How do you grip a protein surface that offers so few side chains to pair with? Our target is an antibiotic biosynthesis monooxygenase from Nocardiaceae, and the site runs from a helix, through a loop rich in alanine, onto a strand. Small nonpolar groups and exposed backbone lie among a few charged residues, and a binder has to accommodate them all.

Here is the target: MIAVIAELTIQEGKGADFESVFADLAAQIALHEPGNKQYQLVRSKAEPTSYRIFELYDDAAALELHGKSEHFRAAGQRLAPLLAAAPKIDYFEAV

And here is our starting minibinder, 94 residues long: SAVLDDLLRRRRAGNLKTAFGYAAFNLARGGASAEEAEELYRLAMEAAKEVKAELEESGAEESEEGLTLEEVDRYIRMLEDGYRQYLEIRRRLQ

Predicted complex (target, then binder):
Amino acid sequence: MIAVIAELTIQEGKGADFESVFADLAAQIALHEPGNKQYQLVRSKAEPTSYRIFELYDDAAALELHGKSEHFRAAGQRLAPLLAAAPKIDYFEAV
Amino acid sequence: SAVLDDLLRRRRAGNLKTAFGYAAFNLARGGASAEEAEELYRLAMEAAKEVKAELEESGAEESEEGLTLEEVDRYIRMLEDGYRQYLEIRRRLQ
Repeated sequence: MIAVIAELTIQEGKGADFESVFADLAAQIALHEPGNKQYQLVRSKAEPTSYRIFELYDDAAALELHGKSEHFRAAGQRLAPLLAAAPKIDYFEAV
Repeated sequence: SAVLDDLLRRRRAGNLKTAFGYAAFNLARGGASAEEAEELYRLAMEAAKEVKAELEESGAEESEEGLTLEEVDRYIRMLEDGYRQYLEIRRRLQ
């Protein structure tokens, strides 16, 4: 099982727009990605423009399917103008 | 690739804020091939540096696309950071 922690920094005043993009994406993942086991957005209490996404996938094939999905590409296009910094993506093996 | 096609389409449409952000996001994910990542980075950086040069030469506060010098510099840093992260991810997978 593969875990991903994505750190996203959102432009000031764009948090609601970003959270809407995430909600739509999460709904599509739930419908189309049986290999995804978690897709949770969290917002930093200390720095509200800072977010994390906690992701779990069955294996590398499930993660690849996610990264190549049309719903993920479409979410990426909506996300792009909201970013304040390059995302930081970390990959983990679940133990 | 679909990511490169999306960048070129947005660049031609004059939506550079979205194009630069999209390029930085896709670089940071680390999923592109080395050739795709290099081309994406090169094209996006070329476009950002062209806008910066135009602003510096004209002295205008904003480009035709509505970008300030500060915004362009931010996008250049985002692209650089995204590509650096791509290279780090690729090393870990080797």

Every structure and every effect on binding described here comes from computation, with no experiment behind it.

At the start, the binder's second helix lays Tyr22 and Phe25 against the target helix, with Ala28 and Arg29 making contacts further along. Its fourth helix sets Met78 on the loop, and Gln85 and Ile89 along the strand. From its first helix, Asp6 reaches target Arg73 and Gln77. Each design is made from the best so far, which we call the template, and compared with it.

## Design 1: p.Ala2Pro

We begin with p.Ala2Pro, which scores level with the template. Alanine and proline both just graze target Arg73, and proline is probably tolerated because a helix's first turn needs no backbone NH for its hydrogen bonds. The template stays.

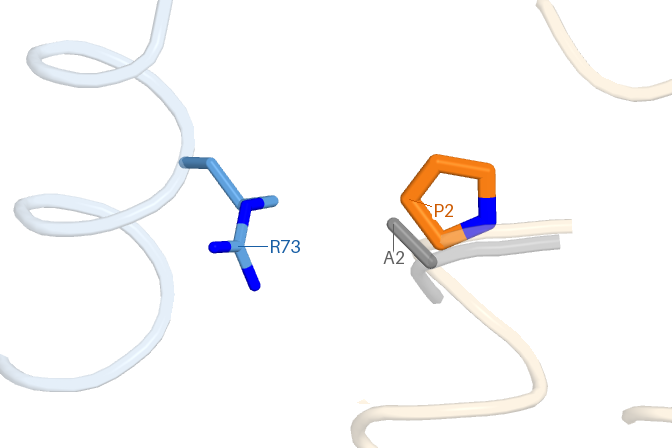
The p.Ala2Pro edit, with the old side chain in gray, the new one in orange and target Arg73 in blue. In every panel, a dashed line is a polar contact in that particular model; the text counts only contacts that most of the models share.

## Design 2: p.Phe25Tyr and p.Asp81Lys

With p.Phe25Tyr and p.Asp81Lys together, predicted binding is far weaker. Binder Phe25 sat among target Phe72, Gly76, Leu79 and Pro87, while binder Asp81 only brushed target Ala86. A hydroxyl may be costly in that nonpolar pocket, but the variant has no reliable pose, and we cannot exclude the charge reversal. We keep neither.

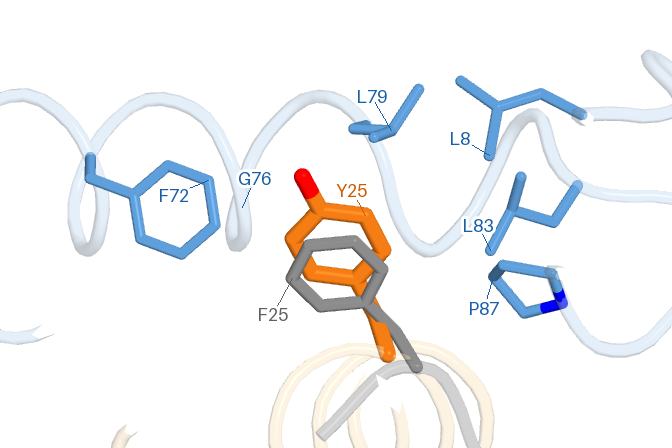
The p.Phe25Tyr edit among target Leu8, Phe72, Gly76, Leu79, Leu83 and Pro87.

## Design 3: p.Gly21Val and p.Arg29Leu

Pairing p.Gly21Val with p.Arg29Leu scores below the template, so both are dropped. Binder Gly21 lay close to target Ala80 and Leu83, where valine may lack room. Binder Arg29 hydrogen-bonded to the backbone of target Gly67, which a leucine side chain cannot do. Without a dependable model of the complex, either edit could be responsible.

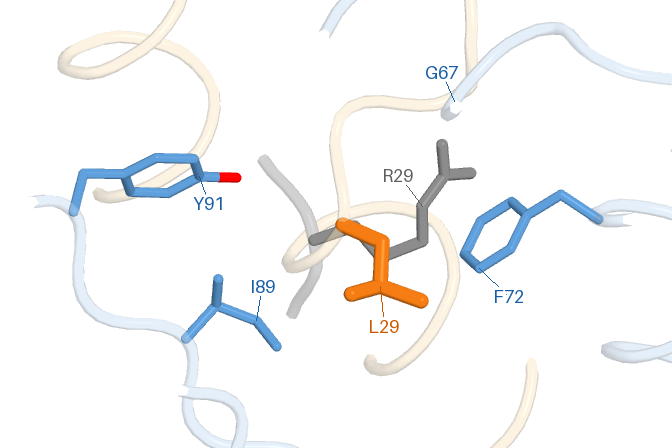
The p.Arg29Leu edit with target Gly67, Phe72, Ile89 and Tyr91.

## Design 4: p.Tyr75Phe and p.Gln85Ala

Next come p.Tyr75Phe and p.Gln85Ala, and this design scores far below the template. Binder Tyr75 hardly met target Gln11, but binder Gln85 hydrogen-bonded to the backbone of target Pro87 and Ile89. Losing those bonds seems the likelier cause, although the edits are not separated and the new pose is uncertain. Neither goes forward.

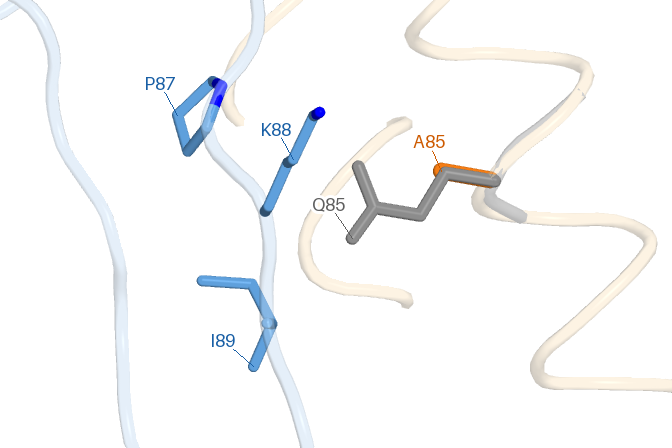
The p.Gln85Ala edit, laid onto the template's pose, beside target Pro87, Lys88 and Ile89.

## Design 5: p.Ile89Val

Trimming the binder with p.Ile89Val leaves predicted binding about the same. The isoleucine rested on target Tyr91, whereas valine finds no lasting contact, and binder Phe25 also slips off target Gly76. Those contacts apparently contribute little. We keep the isoleucine.

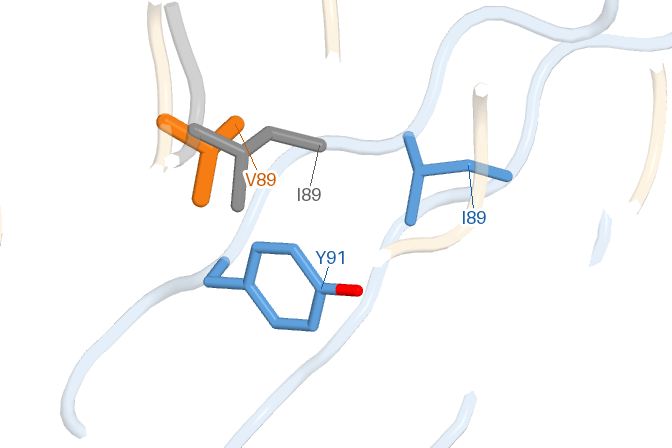
The binder's p.Ile89Val edit near the target's own Ile89 and Tyr91.

## Design 6: p.Arg29Tyr

For p.Arg29Tyr, the score is essentially unchanged, and so the template stands. The arginine's hydrogen bonds to target Gly67 and Tyr91 disappear, but tyrosine lies against target Phe72 and Ile89, and binder Phe25 picks up target Leu83. Added nonpolar contact plausibly pays for the lost bonds.

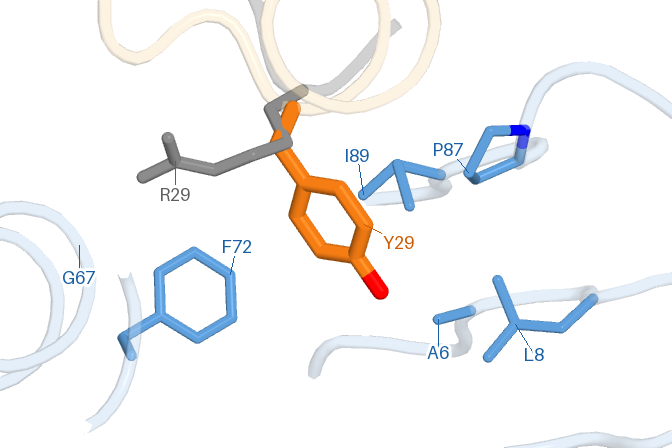
The p.Arg29Tyr edit with target residues including Gly67, Phe72 and Ile89.

## Design 7: p.Ala28Met

Now p.Ala28Met, in the second helix: predicted binding is weaker. The alanine's methyl group sat directly against target Pro87, and with methionine the binder cannot be placed with confidence. There is probably too little space for a long side chain, and alanine stays.

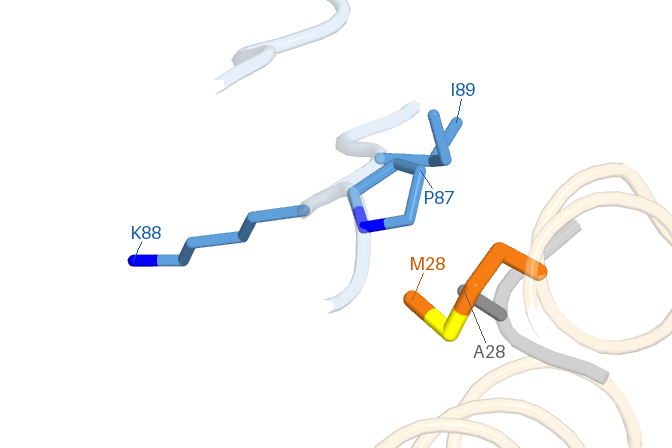
The p.Ala28Met edit facing target Pro87, Lys88 and Ile89.

## Design 8: p.Arg74Met

In the fourth helix, p.Arg74Met scores far above the template. Arginine only skimmed target Gln11 and Ala84. Methionine settles onto that alanine, and binder Met78 extends its contacts to target Ala86. A flexible, uncharged chain seems to suit this loop of methyl groups. Notice that the gain comes even though binder Asp6 loses its bonds to target Arg73 and Gln77. This becomes our template.

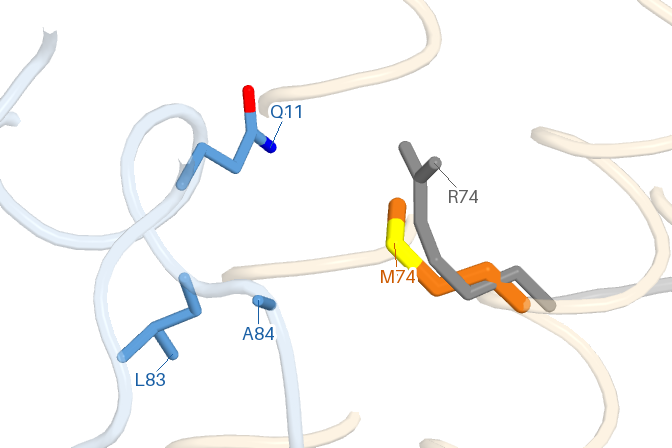
The p.Arg74Met edit beside target Gln11, Leu83 and Ala84.

## Design 9: p.Gly82Trp

Predicted binding is much weaker with p.Gly82Trp, and we discard it. The glycine lay just within reach of target Ala86, and no trustworthy pose emerges for tryptophan. Presumably the helix passes so near the loop that a large ring forces them apart.

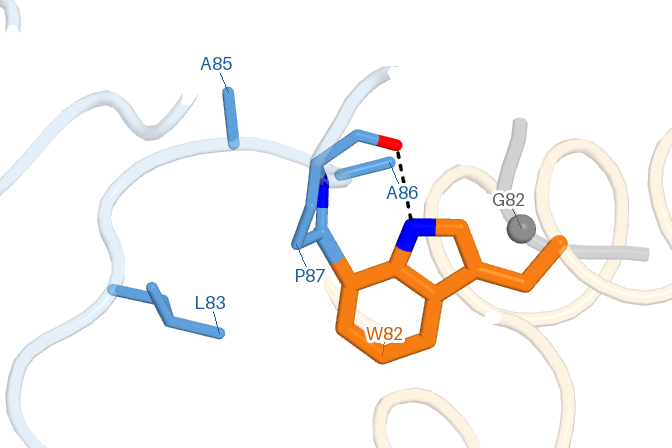
The p.Gly82Trp edit with target Leu83, Ala85, Ala86 and Pro87.

## Design 10: p.Val72Ile

The edit p.Val72Ile makes no real difference to the score. Neither side chain holds a contact with the target from this spot on the fourth helix, so the extra carbon seems to have nothing to offer. Valine remains.

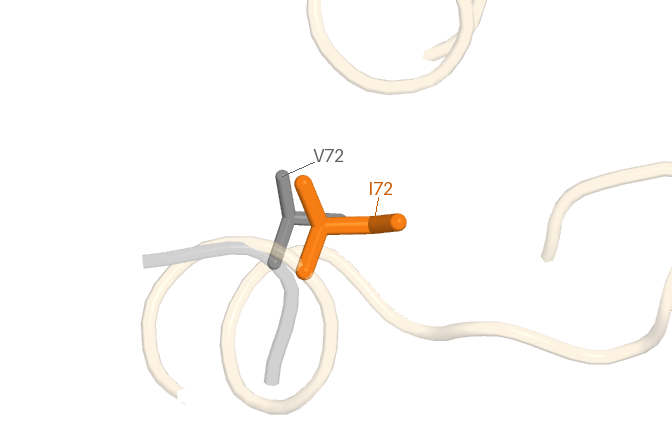
The p.Val72Ile edit, with no target residue near enough to draw.

## Design 11: p.Met74Ile

Returning to binder position 74, p.Met74Ile scores far below the template. Methionine leaned on target Ala84, while the isoleucine variant has no well-defined placement. Being nonpolar is evidently insufficient: a shorter chain that branches near the backbone may lack the reach or flexibility. We keep methionine.

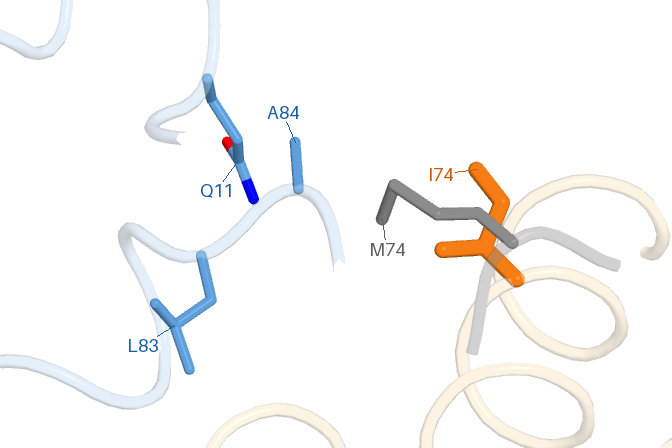
The p.Met74Ile edit near target Gln11, Leu83 and Ala84.

## Design 12: p.Ala2Pro and p.Lys17Arg

Combine p.Ala2Pro with p.Lys17Arg, and predicted binding is stronger. Binder position 2 has no stable contact before or after. Binder Lys17 rested on target Pro81, whereas arginine merely brushes that residue and the adjacent Ala80. Binder Asp6 regains its hydrogen bond to target Gln77, but the local contacts don't explain the gain. Proline alone was neutral on an earlier template, which hints at the arginine without establishing it. Both edits enter the template.

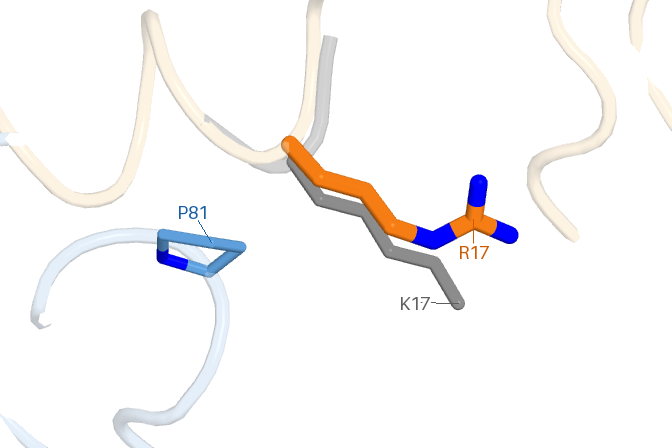
The p.Lys17Arg edit next to target Pro81.

## Design 13: p.Tyr22Arg and p.Arg92Leu

The design carrying p.Tyr22Arg and p.Arg92Leu scores far below the template. Binder Tyr22 covered target Gly76, Gln77 and Ala80. Arginine instead hydrogen-bonds to the backbone of target Arg73, bringing two positive charges together, and binder Asp6 lets go of target Gln77. At binder position 92, only a faint contact with target Asp90 disappears. Lost ring packing and repulsion are the likely costs, though the pairing prevents firm blame. Both edits are dropped.

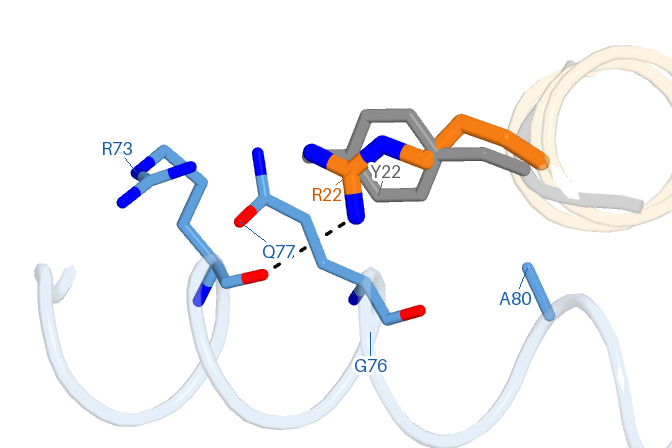
The p.Tyr22Arg edit against target Arg73, Gly76, Gln77 and Ala80.

## Design 14: p.Arg17Pro and p.Ala28Ile

With p.Arg17Pro and p.Ala28Ile, predicted binding is far weaker, and the template holds. Binder Arg17 lay lightly by target Ala80 and Pro81, and binder Ala28 against target Pro87; the new arrangement is unresolved. Proline may disturb the second helix, isoleucine may crowd the target as methionine seemed to, or both.

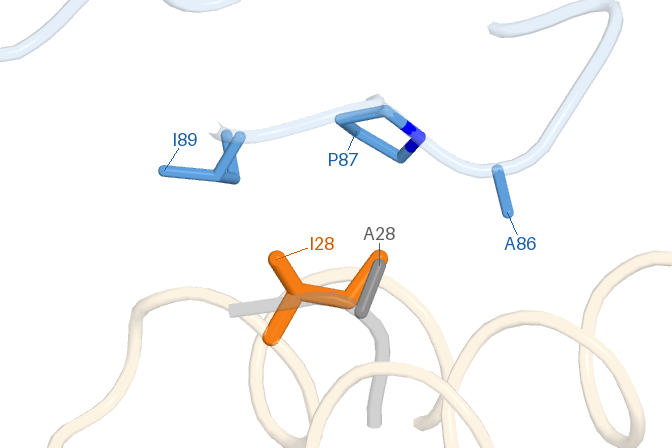
The p.Ala28Ile edit with target Ala86, Pro87 and Ile89.

## Design 15: p.Met78Gln

On its own, p.Met78Gln scores far below the template and is set aside. Methionine spanned the target loop from Leu83 to Ala86, and glutamine yields no convincing pose. The two are similar in length, so the likely problem is a polar amide pressed against nonpolar side chains.

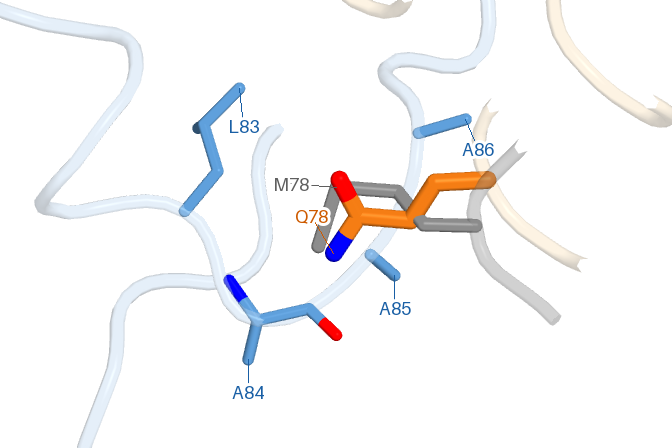
The p.Met78Gln edit over target Leu83, Ala84, Ala85 and Ala86.

## Design 16: p.Met78Ile

At the same position, p.Met78Ile gives weaker predicted binding. Isoleucine keeps target Ala84, Ala85 and Ala86 but loses Leu83. The drop is milder than with glutamine, suggesting that nonpolar character does part of the job and reach does the rest. Methionine stays.

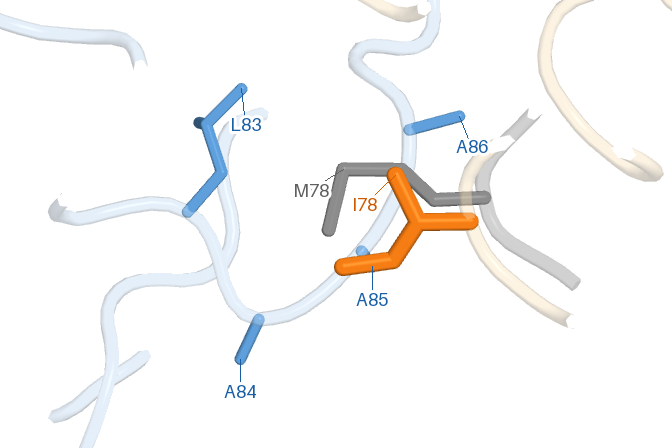
The p.Met78Ile edit alongside target Leu83 through Ala86.

## Design 17: p.Arg10Met

In the first helix, p.Arg10Met scores above the template. Arginine scarcely reached target Gln77, and methionine lies against it. Target Arg73 now meets binder Pro2 and recovers its salt bridge with binder Asp6. Removing a positive charge may let this helix sit closer to the target's arginine. We keep the edit.

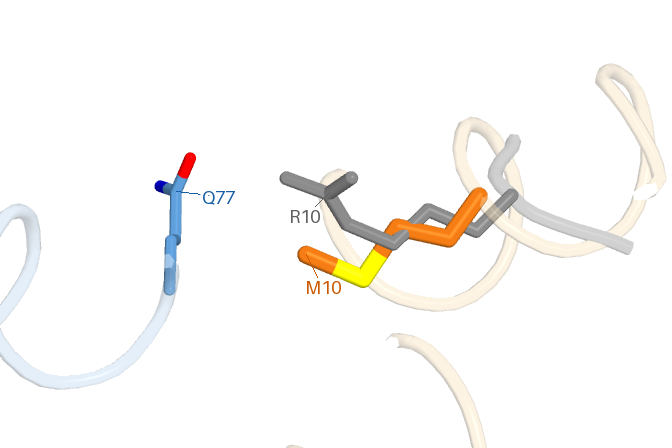
The p.Arg10Met edit beside target Gln77.

## What this target asks of a binder

The best design carries p.Ala2Pro, p.Arg10Met, p.Lys17Arg and p.Arg74Met. It scores far above the start, with a confidently modelled interface.

Here is its sequence: SPVLDDLLRMRRAGNLRTAFGYAAFNLARGGASAEEAEELYRLAMEAAKEVKAELEESGAEESEEGLTLEEVDMYIRMLEDGYRQYLEIRRRLQ

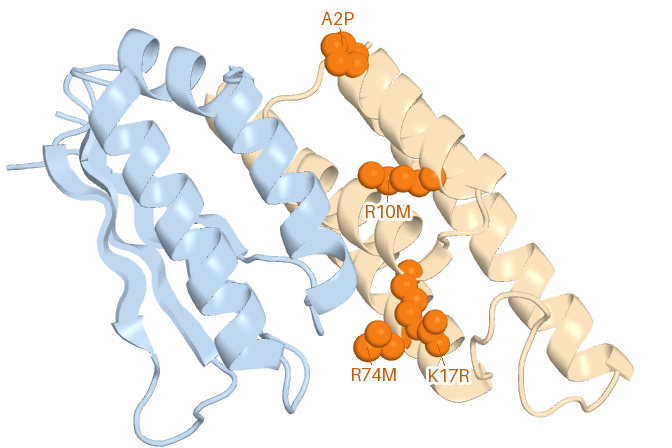
The whole final complex, with the target pale blue, the binder pale orange and the side chains that differ from the start as orange spheres.

So what do the predictions favor? On the target loop from Leu83 to Ala86, they favor long, flexible, nonpolar chains: binder Met74 and Met78. Isoleucine falls short at both positions, and glutamine does so badly at 78. On the target helix, they favor binder Met10 over arginine, and they support keeping the rings of binder Tyr22 and Phe25. At the strand, they support binder Gln85 as a partner for the backbone. The evidence for those last three residues comes from paired edits.

The edges appear more forgiving, since binder position 29 accepts tyrosine and position 89 accepts valine. Where the binder approaches closely, the predictions favor staying small, at Ala28, Gly82 and possibly Gly21. Avoid bulk there, avoid polar groups on the nonpolar patches, and be wary of positive charge near target Arg73.